# Side-chain edits in a minibinder against a winged helix-turn-helix domain

The site on this actinomycete winged helix-turn-helix domain-containing protein poses a problem of mixed chemistry. Aliphatic side chains, aromatic rings and prolines lie beside serines and acidic residues, so a binder must cover nonpolar surface without stranding polar groups.

Target sequence: VDPVARRVTRGGEEITLSAREFDILYLLASSAGQVVTRLTILDEVWDGETDLRSNVIDVHLAAIRAKIDKPFGTDTITTLRGVGYRLDPPATTR

The starting binder, 75 residues in three helices: SNRFKKALILIIRAFFESLRRNGSPETLRYLRRHLRRAERYLSRAPDSPNSEFRREFLEFYISELREIIEEIESR

The predicted pose of the binder on its target:
């Protein structure tokens, strides 16, 4: 058994992400500090296949926050209403 | 920040491990798409706040993708 997979499963099955959740997290992390628009997320993750006004991104972000922020007491994903989302890593420590 | 980066690494590895077990043509196509996208982002990463985090994240991500793809293809 892979030790990493075992720890994630033992530490809380809520850390396992669906493919869509992972794709959104990847997009935000790869653009950290920058706003990623809702249109960009729909284009990159759904290939523009869903309704622009759908709340599907918000539903997925709630699941992501429950998995990456809640267990660690962080608040890294900011919603900018009507615009998009931004991931800010926690303040750097030395 | 260190805890956040470690948690992110663990989450990425857990996700890729679940895909590693699958090994289907669809899974390989997904991994290759992510690899190409990550390589493009790394080559175009602007000098901005959090650029060090982004570069480190992308370099780690690409390394993991290459390892997983190679392992599946070698089966």

Every gain, loss or tie described here is a computational estimate, as is every structure, and none is measured. Each mutant is made from and compared with the working design, the best one so far. Edited positions always belong to the binder.

## F to R at position 15 and Y to F at position 61

In the binder, F15 of helix 1 lies against target A19 and F22, and Y61 of helix 3 against target F22 and Y26. The double mutant is superior by the score and becomes the working design.

Both new residues keep the same partners, while binder I11 loses target I68 and binder A14 loses target V8. The contacts do not explain the gain, and neither edit can be credited alone.

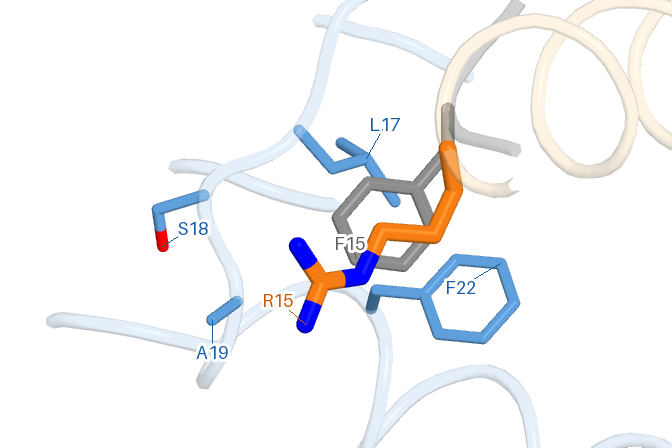
F to R at position 15 near target L17, S18, A19 and F22, with the old side chain gray, the new one orange and target residues blue. Throughout, dashed lines are the polar contacts of just the one model drawn; the description keeps to bonds found in a majority of the models.

## L to S at position 10 and F to Y at position 57

L10 in helix 1 only grazes target I15, whereas F57 in helix 3 covers target Y26, A29 and S30. By the score, this mutant is inferior.

S10 has no lasting contact and Y57 retains only A29, although the backbone of binder H34 gains a hydrogen bond to target Y26. The added hydroxyl may displace the ring, but the serine could also contribute.

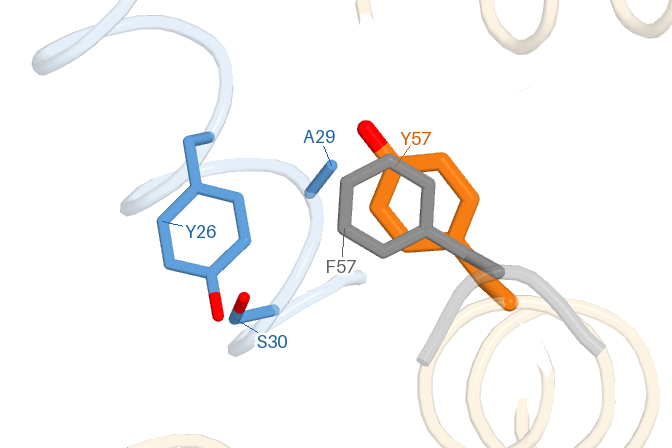
F to Y at position 57, with target Y26, A29 and S30.

## F to R at position 4

F4, early in helix 1, sits among target T76, L87, P89 and P90. The mutant is far inferior by the score.

No reliable binding arrangement is predicted. Arginine probably fails to fill this largely nonpolar pocket as a ring does, and brings a charge that is costly to bury.

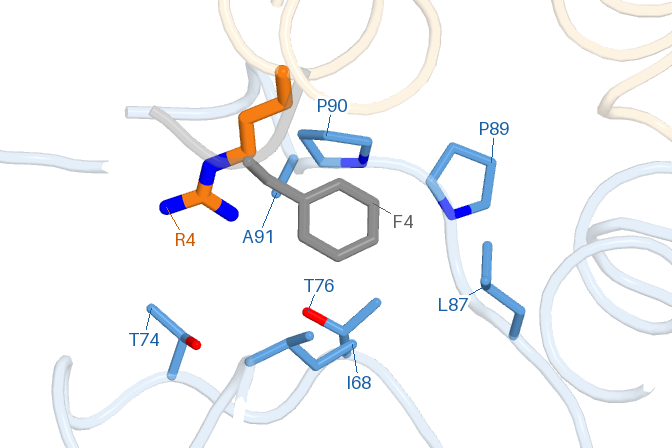
F to R at position 4, with target I68, T76, L87, P89 and P90 among the neighbors.

## F to M at position 61

F61 touches the target's two rings at F22 and Y26. Methionine proves superior by the score and is carried forward.

M61 touches only Y26, and the backbone of binder H34 gains a hydrogen bond to that residue. A flexible side chain may let the helices settle better around the tyrosine. The bond is no guarantee, since it also appears in the inferior mutant edited at positions 10 and 57.

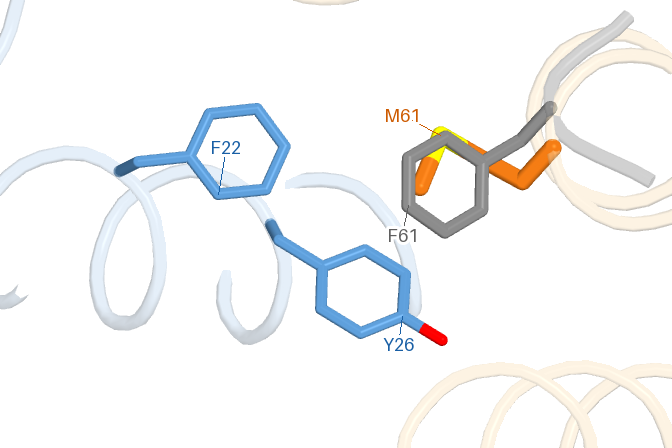
F to M at position 61, beside target F22 and Y26.

## R to W at position 54

R54 in helix 3 rests on target S30 and S31 and hydrogen bonds to the backbone of target A32. The score marks this mutant as inferior.

W54 reaches target A29, A32, G33, L87 and P89, and the binder shifts. New contacts form, including a salt bridge from binder R33 to target E44, but binder A7, R15 and H34 lose their links to target F72, A19 and D23, respectively. The bulky indole seems to find its own niche at the expense of the wider fit.

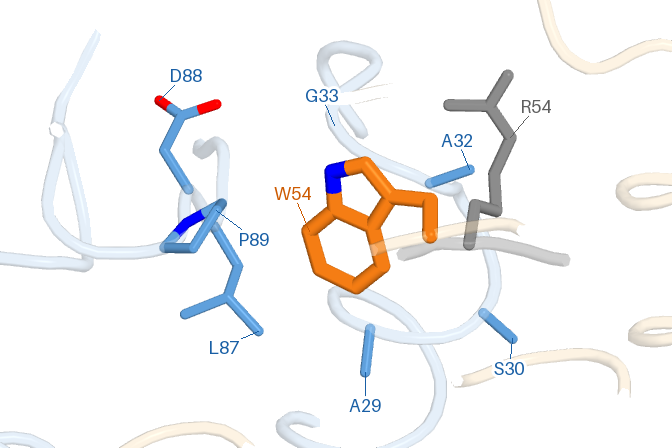
R to W at position 54, with target A29, S30, A32, G33, L87 and P89.

## F to I at position 53 and R to Q at position 54

F53 in helix 3 spans target A29, A32 and P89, next to R54 on target S30 through A32. Together the edits give a mutant far inferior by the score.

I53 keeps only P89, though Q54 hydrogen bonds to target Q34 and the S30 backbone. Binder N50 loses target A32 and P89, and binder A38 loses its backbone bond to target Y26. The new polar bonds apparently cannot offset these losses, but the blame cannot be divided between the edits.

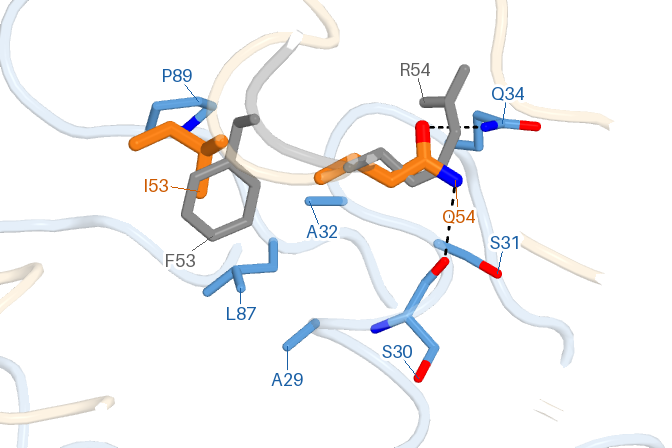
F to I at position 53 and R to Q at position 54, near target A29, S30, S31, A32, Q34 and P89.

## F to Y at position 53 and R to L at position 54

The same pair is edited: F53, against target A29, A32 and P89, and R54, which bonds to the target's A32 backbone. This combination is far inferior by the score.

The prediction settles on no trustworthy placement. Leucine cannot form arginine's side-chain hydrogen bond, and tyrosine adds a hydroxyl to a nonpolar contact, so either or both may be responsible.

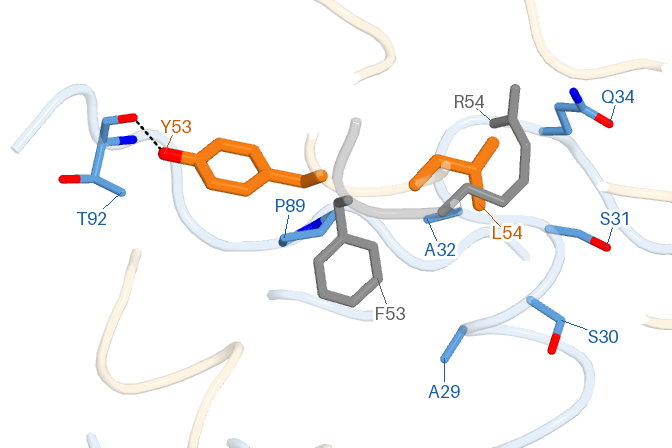
F to Y at position 53 and R to L at position 54, near target A29, S30, S31, A32, Q34 and P89.

## R to K at position 33

R33 in helix 2 only brushes target E44. The mutant is level with the working design by the score and is not kept.

K33 lightly touches target E44 and D47, and binder I11 picks up target F22. Keeping the positive charge at so peripheral a position probably changes little.

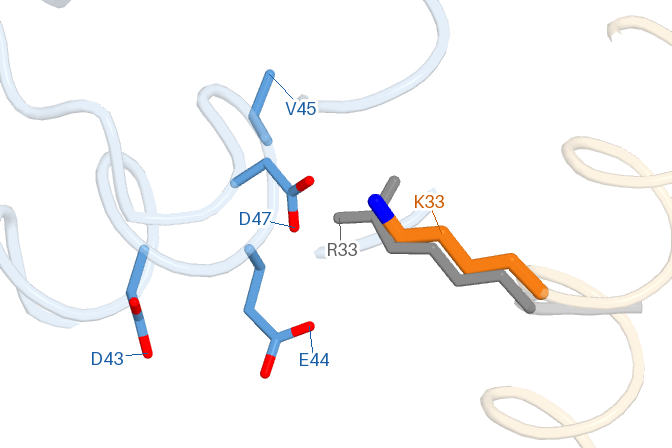
R to K at position 33, near target D43, E44, V45 and D47.

## R to K at position 33 and H to Y at position 34

R33 lies at the edge of target E44. Its neighbor H34 hydrogen bonds to target D23, touches target Y26 and bonds to it through the binder backbone. The pair of edits is inferior by the score.

K33 stays marginal, while Y34 keeps both bonds and adds packing with target F22 and D23. Because lysine alone is neutral, tyrosine is the likely cause. The larger ring may crowd the site, although the contacts show no defect.

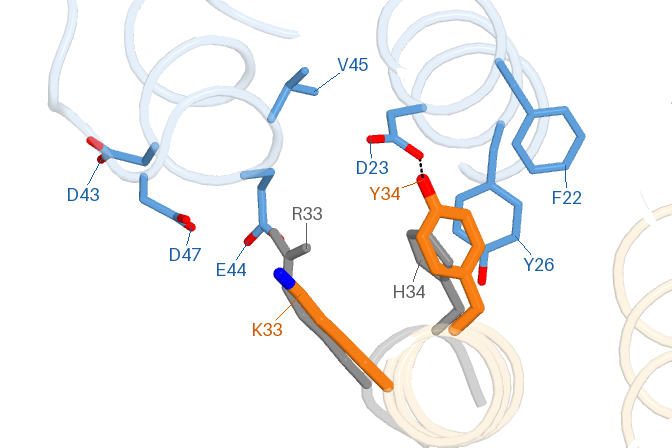
R to K at position 33 and H to Y at position 34, with target F22, D23, Y26, E44 and D47.

## A to G at position 14

A14 in helix 1 has no persistent contact with the target. The score is essentially unchanged, and alanine stays.

G14 makes no lasting contact either, and binder I11 again reaches target F22. The methyl group appears dispensable, and glycine's usual cost to a helix does not show here.

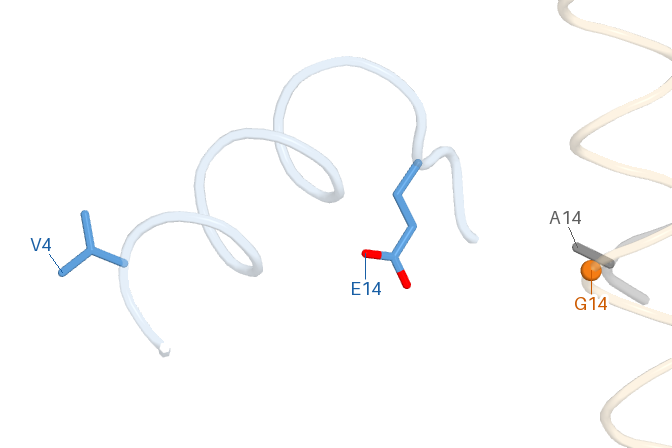
A to G at position 14, with target V4 and E14.

## Y to R at position 30

Y30 in helix 2 both lies against target D23 and hydrogen bonds to it. Arginine here is inferior by the score.

R30 forms a salt bridge with D23 but loses the packing. Binder F4 gains target I68, while binder R37 loses a hydrogen bond to the target's E44 backbone. A partly solvated ion pair may be worth less than a ring that supplies both surface and a donor.

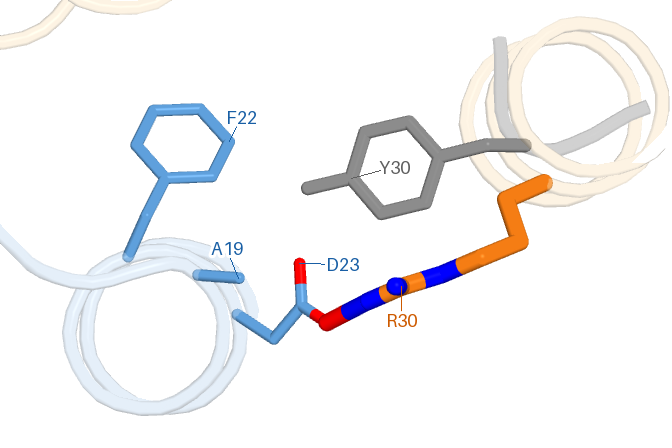
Y to R at position 30, with target A19, F22 and D23.

## F to A at position 4 and Y to W at position 41

F4 occupies the pocket of target T76, L87, P89 and P90, and Y41 in helix 2 meets target L27 and S30. By the score, the mutant is far inferior.

A4 reaches only P90, and W41 merely skims target S30 and S31. Binder R37 loses packing and a hydrogen bond at target E44, and binder R54 loses target S31. An emptied pocket would agree with the arginine result at position 4, but a poorly seated tryptophan may share the cost.

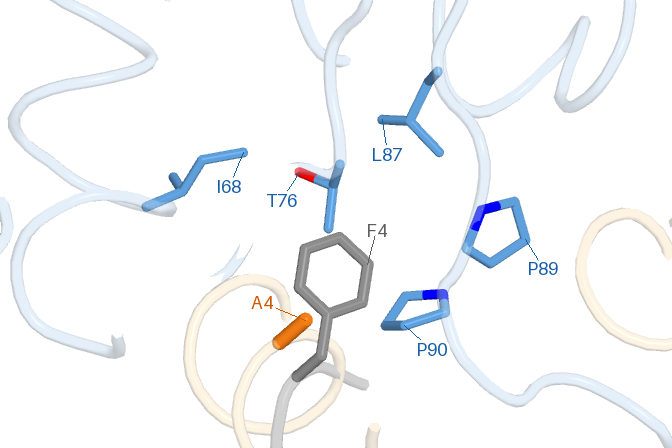
F to A at position 4, with target I68, T76, L87, P89 and P90.

## A to I at position 7

A7 in helix 1 sets its methyl group against target F72. The mutant comes out superior by the score and replaces the working design.

I7 keeps that partner and probably covers more of its ring. Binder I11 also gains target F22, but the same contact arises in two neutral mutants, so the larger side chain is the likelier explanation.

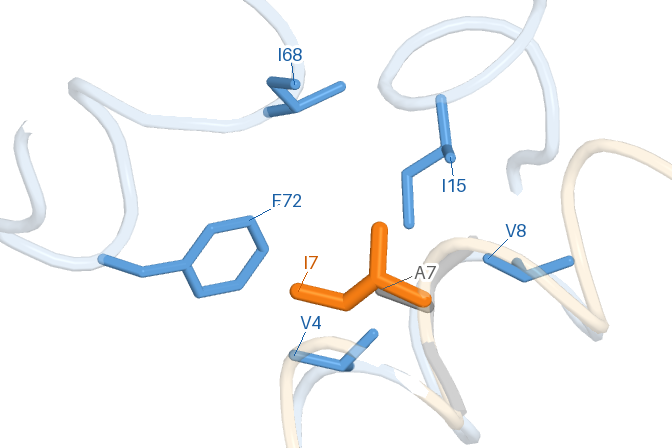
A to I at position 7, with target V4, V8, I15, I68 and F72.

## I to A at position 11 and M to F at position 61

I11 in helix 1 nestles among target I15, L17, F22 and L25, and M61 lies against target Y26. The result is far inferior by the score.

A11 makes only faint contact with I15, L17 and F22, likely leaving a hydrophobic cavity. F61 regains target F22, while binder H34 loses its backbone bond to target Y26. This mutant alone cannot separate the two effects.

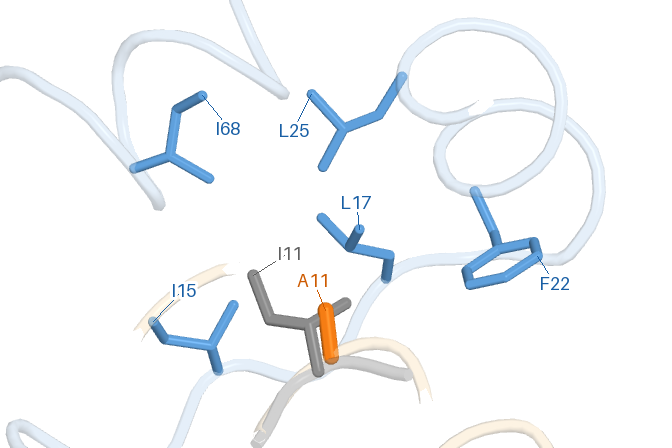
I to A at position 11, with target I15, L17, F22, L25 and I68.

## L to R at position 10

In the current working design, L10 touches target V8. The mutant is about equal by the score, so leucine remains.

R10 exchanges that contact for a hydrogen bond to the backbone of target E13. The position probably lies on the rim of the interface, where a small nonpolar contact and an exposed polar bond are worth about the same.

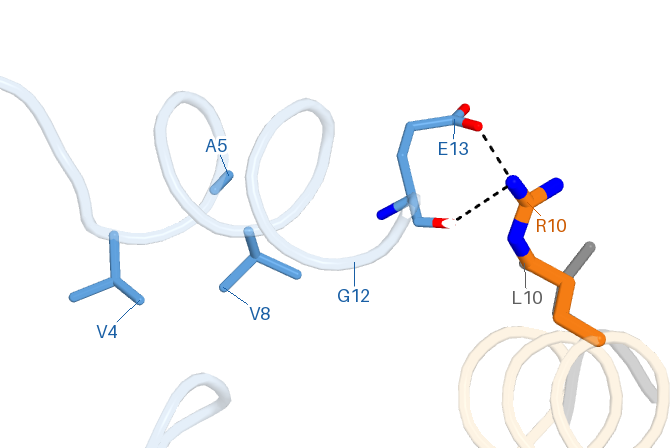
L to R at position 10, with target V4, A5, V8, G12 and E13.

## M to F at position 61

M61, whose partner is target Y26, is now edited alone. Phenylalanine is inferior by the score.

F61 touches target F22 as well as Y26, but binder H34 again loses its backbone bond to Y26. This mirrors the earlier gain with methionine and suggests that a rigid ring hinders the fit. The loss is smaller than with I to A at position 11 included, which implies that the isoleucine matters too.

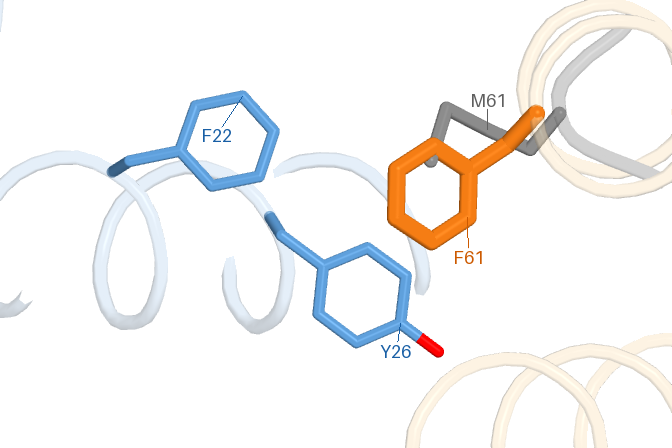
M to F at position 61, beside target F22 and Y26.

## F to Y at position 53

F53 now rests against target A32 and P89. By the score, tyrosine is inferior.

Y53 has the same partners, so the contacts give no reason, though the hydroxyl may be partly buried without a bonding partner. The earlier mutant that also carries leucine at position 54 falls further, hinting at a separate cost for that edit, although the background differs.

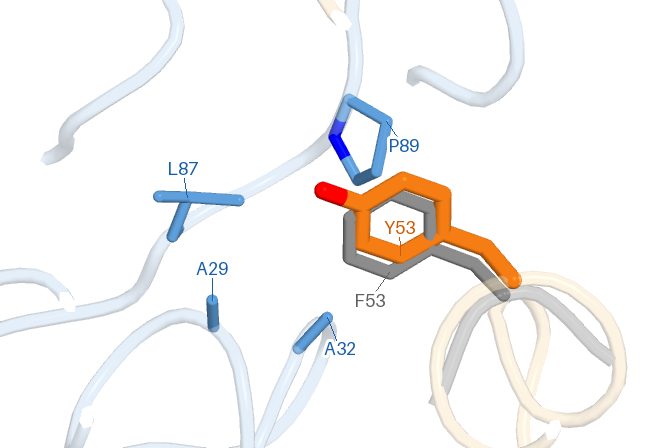
F to Y at position 53, with target A29, A32, L87 and P89.

## K to M at position 5

K5 in helix 1 holds no stable contact with the target. The score treats the mutant as equivalent, and lysine is retained.

M5 also finds no regular partner. Added hydrophobicity presumably earns nothing when there is no surface to cover.

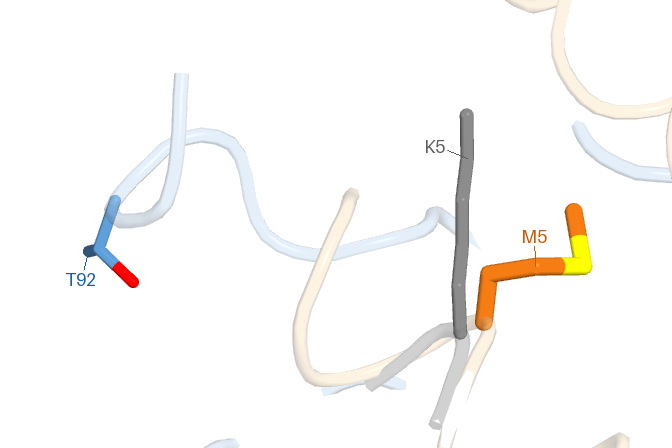
K to M at position 5, with target T92.

## The resulting design

The best design overall carries A to I at position 7, F to R at position 15 and Y to M at position 61, the last by way of phenylalanine. It is far superior to the start by the score, and its interface is predicted with confidence.

Its sequence: SNRFKKILILIIRARFESLRRNGSPETLRYLRRHLRRAERYLSRAPDSPNSEFRREFLEFMISELREIIEEIESR

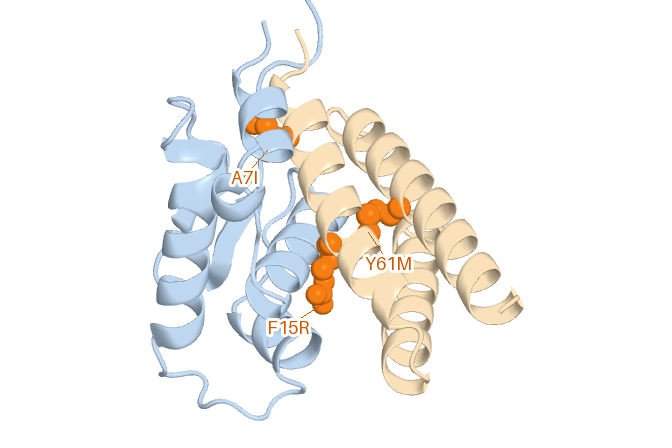
The whole final complex, with the target pale blue, the binder pale orange and the side chains that differ from the start as orange spheres.

## What this target wants from a binder

The predictions favor well-fitted hydrophobic side chains along binder helix 1: phenylalanine at position 4 in the pocket by target L87, P89 and P90, isoleucine at 7 against target F72, and isoleucine at 11 among target I15, L17, F22 and L25. Arginine is accommodated at 15, though its own contribution is not isolated.

In helix 2, they favor tyrosine at 30 and histidine at 34 as hydrogen-bond partners for target D23. Binder R37 pairs with target E44 but is untested. In helix 3, they favor phenylalanine at 53, arginine at 54 for the target's A32 backbone, and flexible methionine at 61 beside target Y26. The aromatics at 41 and 57 seem worth keeping, although each is changed only alongside another edit. Positions 5, 10, 14 and 33 tolerate the single edits tried.

The predictions disfavor arginine at 4 or 30, a hydroxyl on the ring at 53, large rings at 34, 54 or 61 and, probably, truncation at 4 or 11. Extra contacts at one position do not ensure stronger predicted binding, especially when they come at the cost of contacts elsewhere.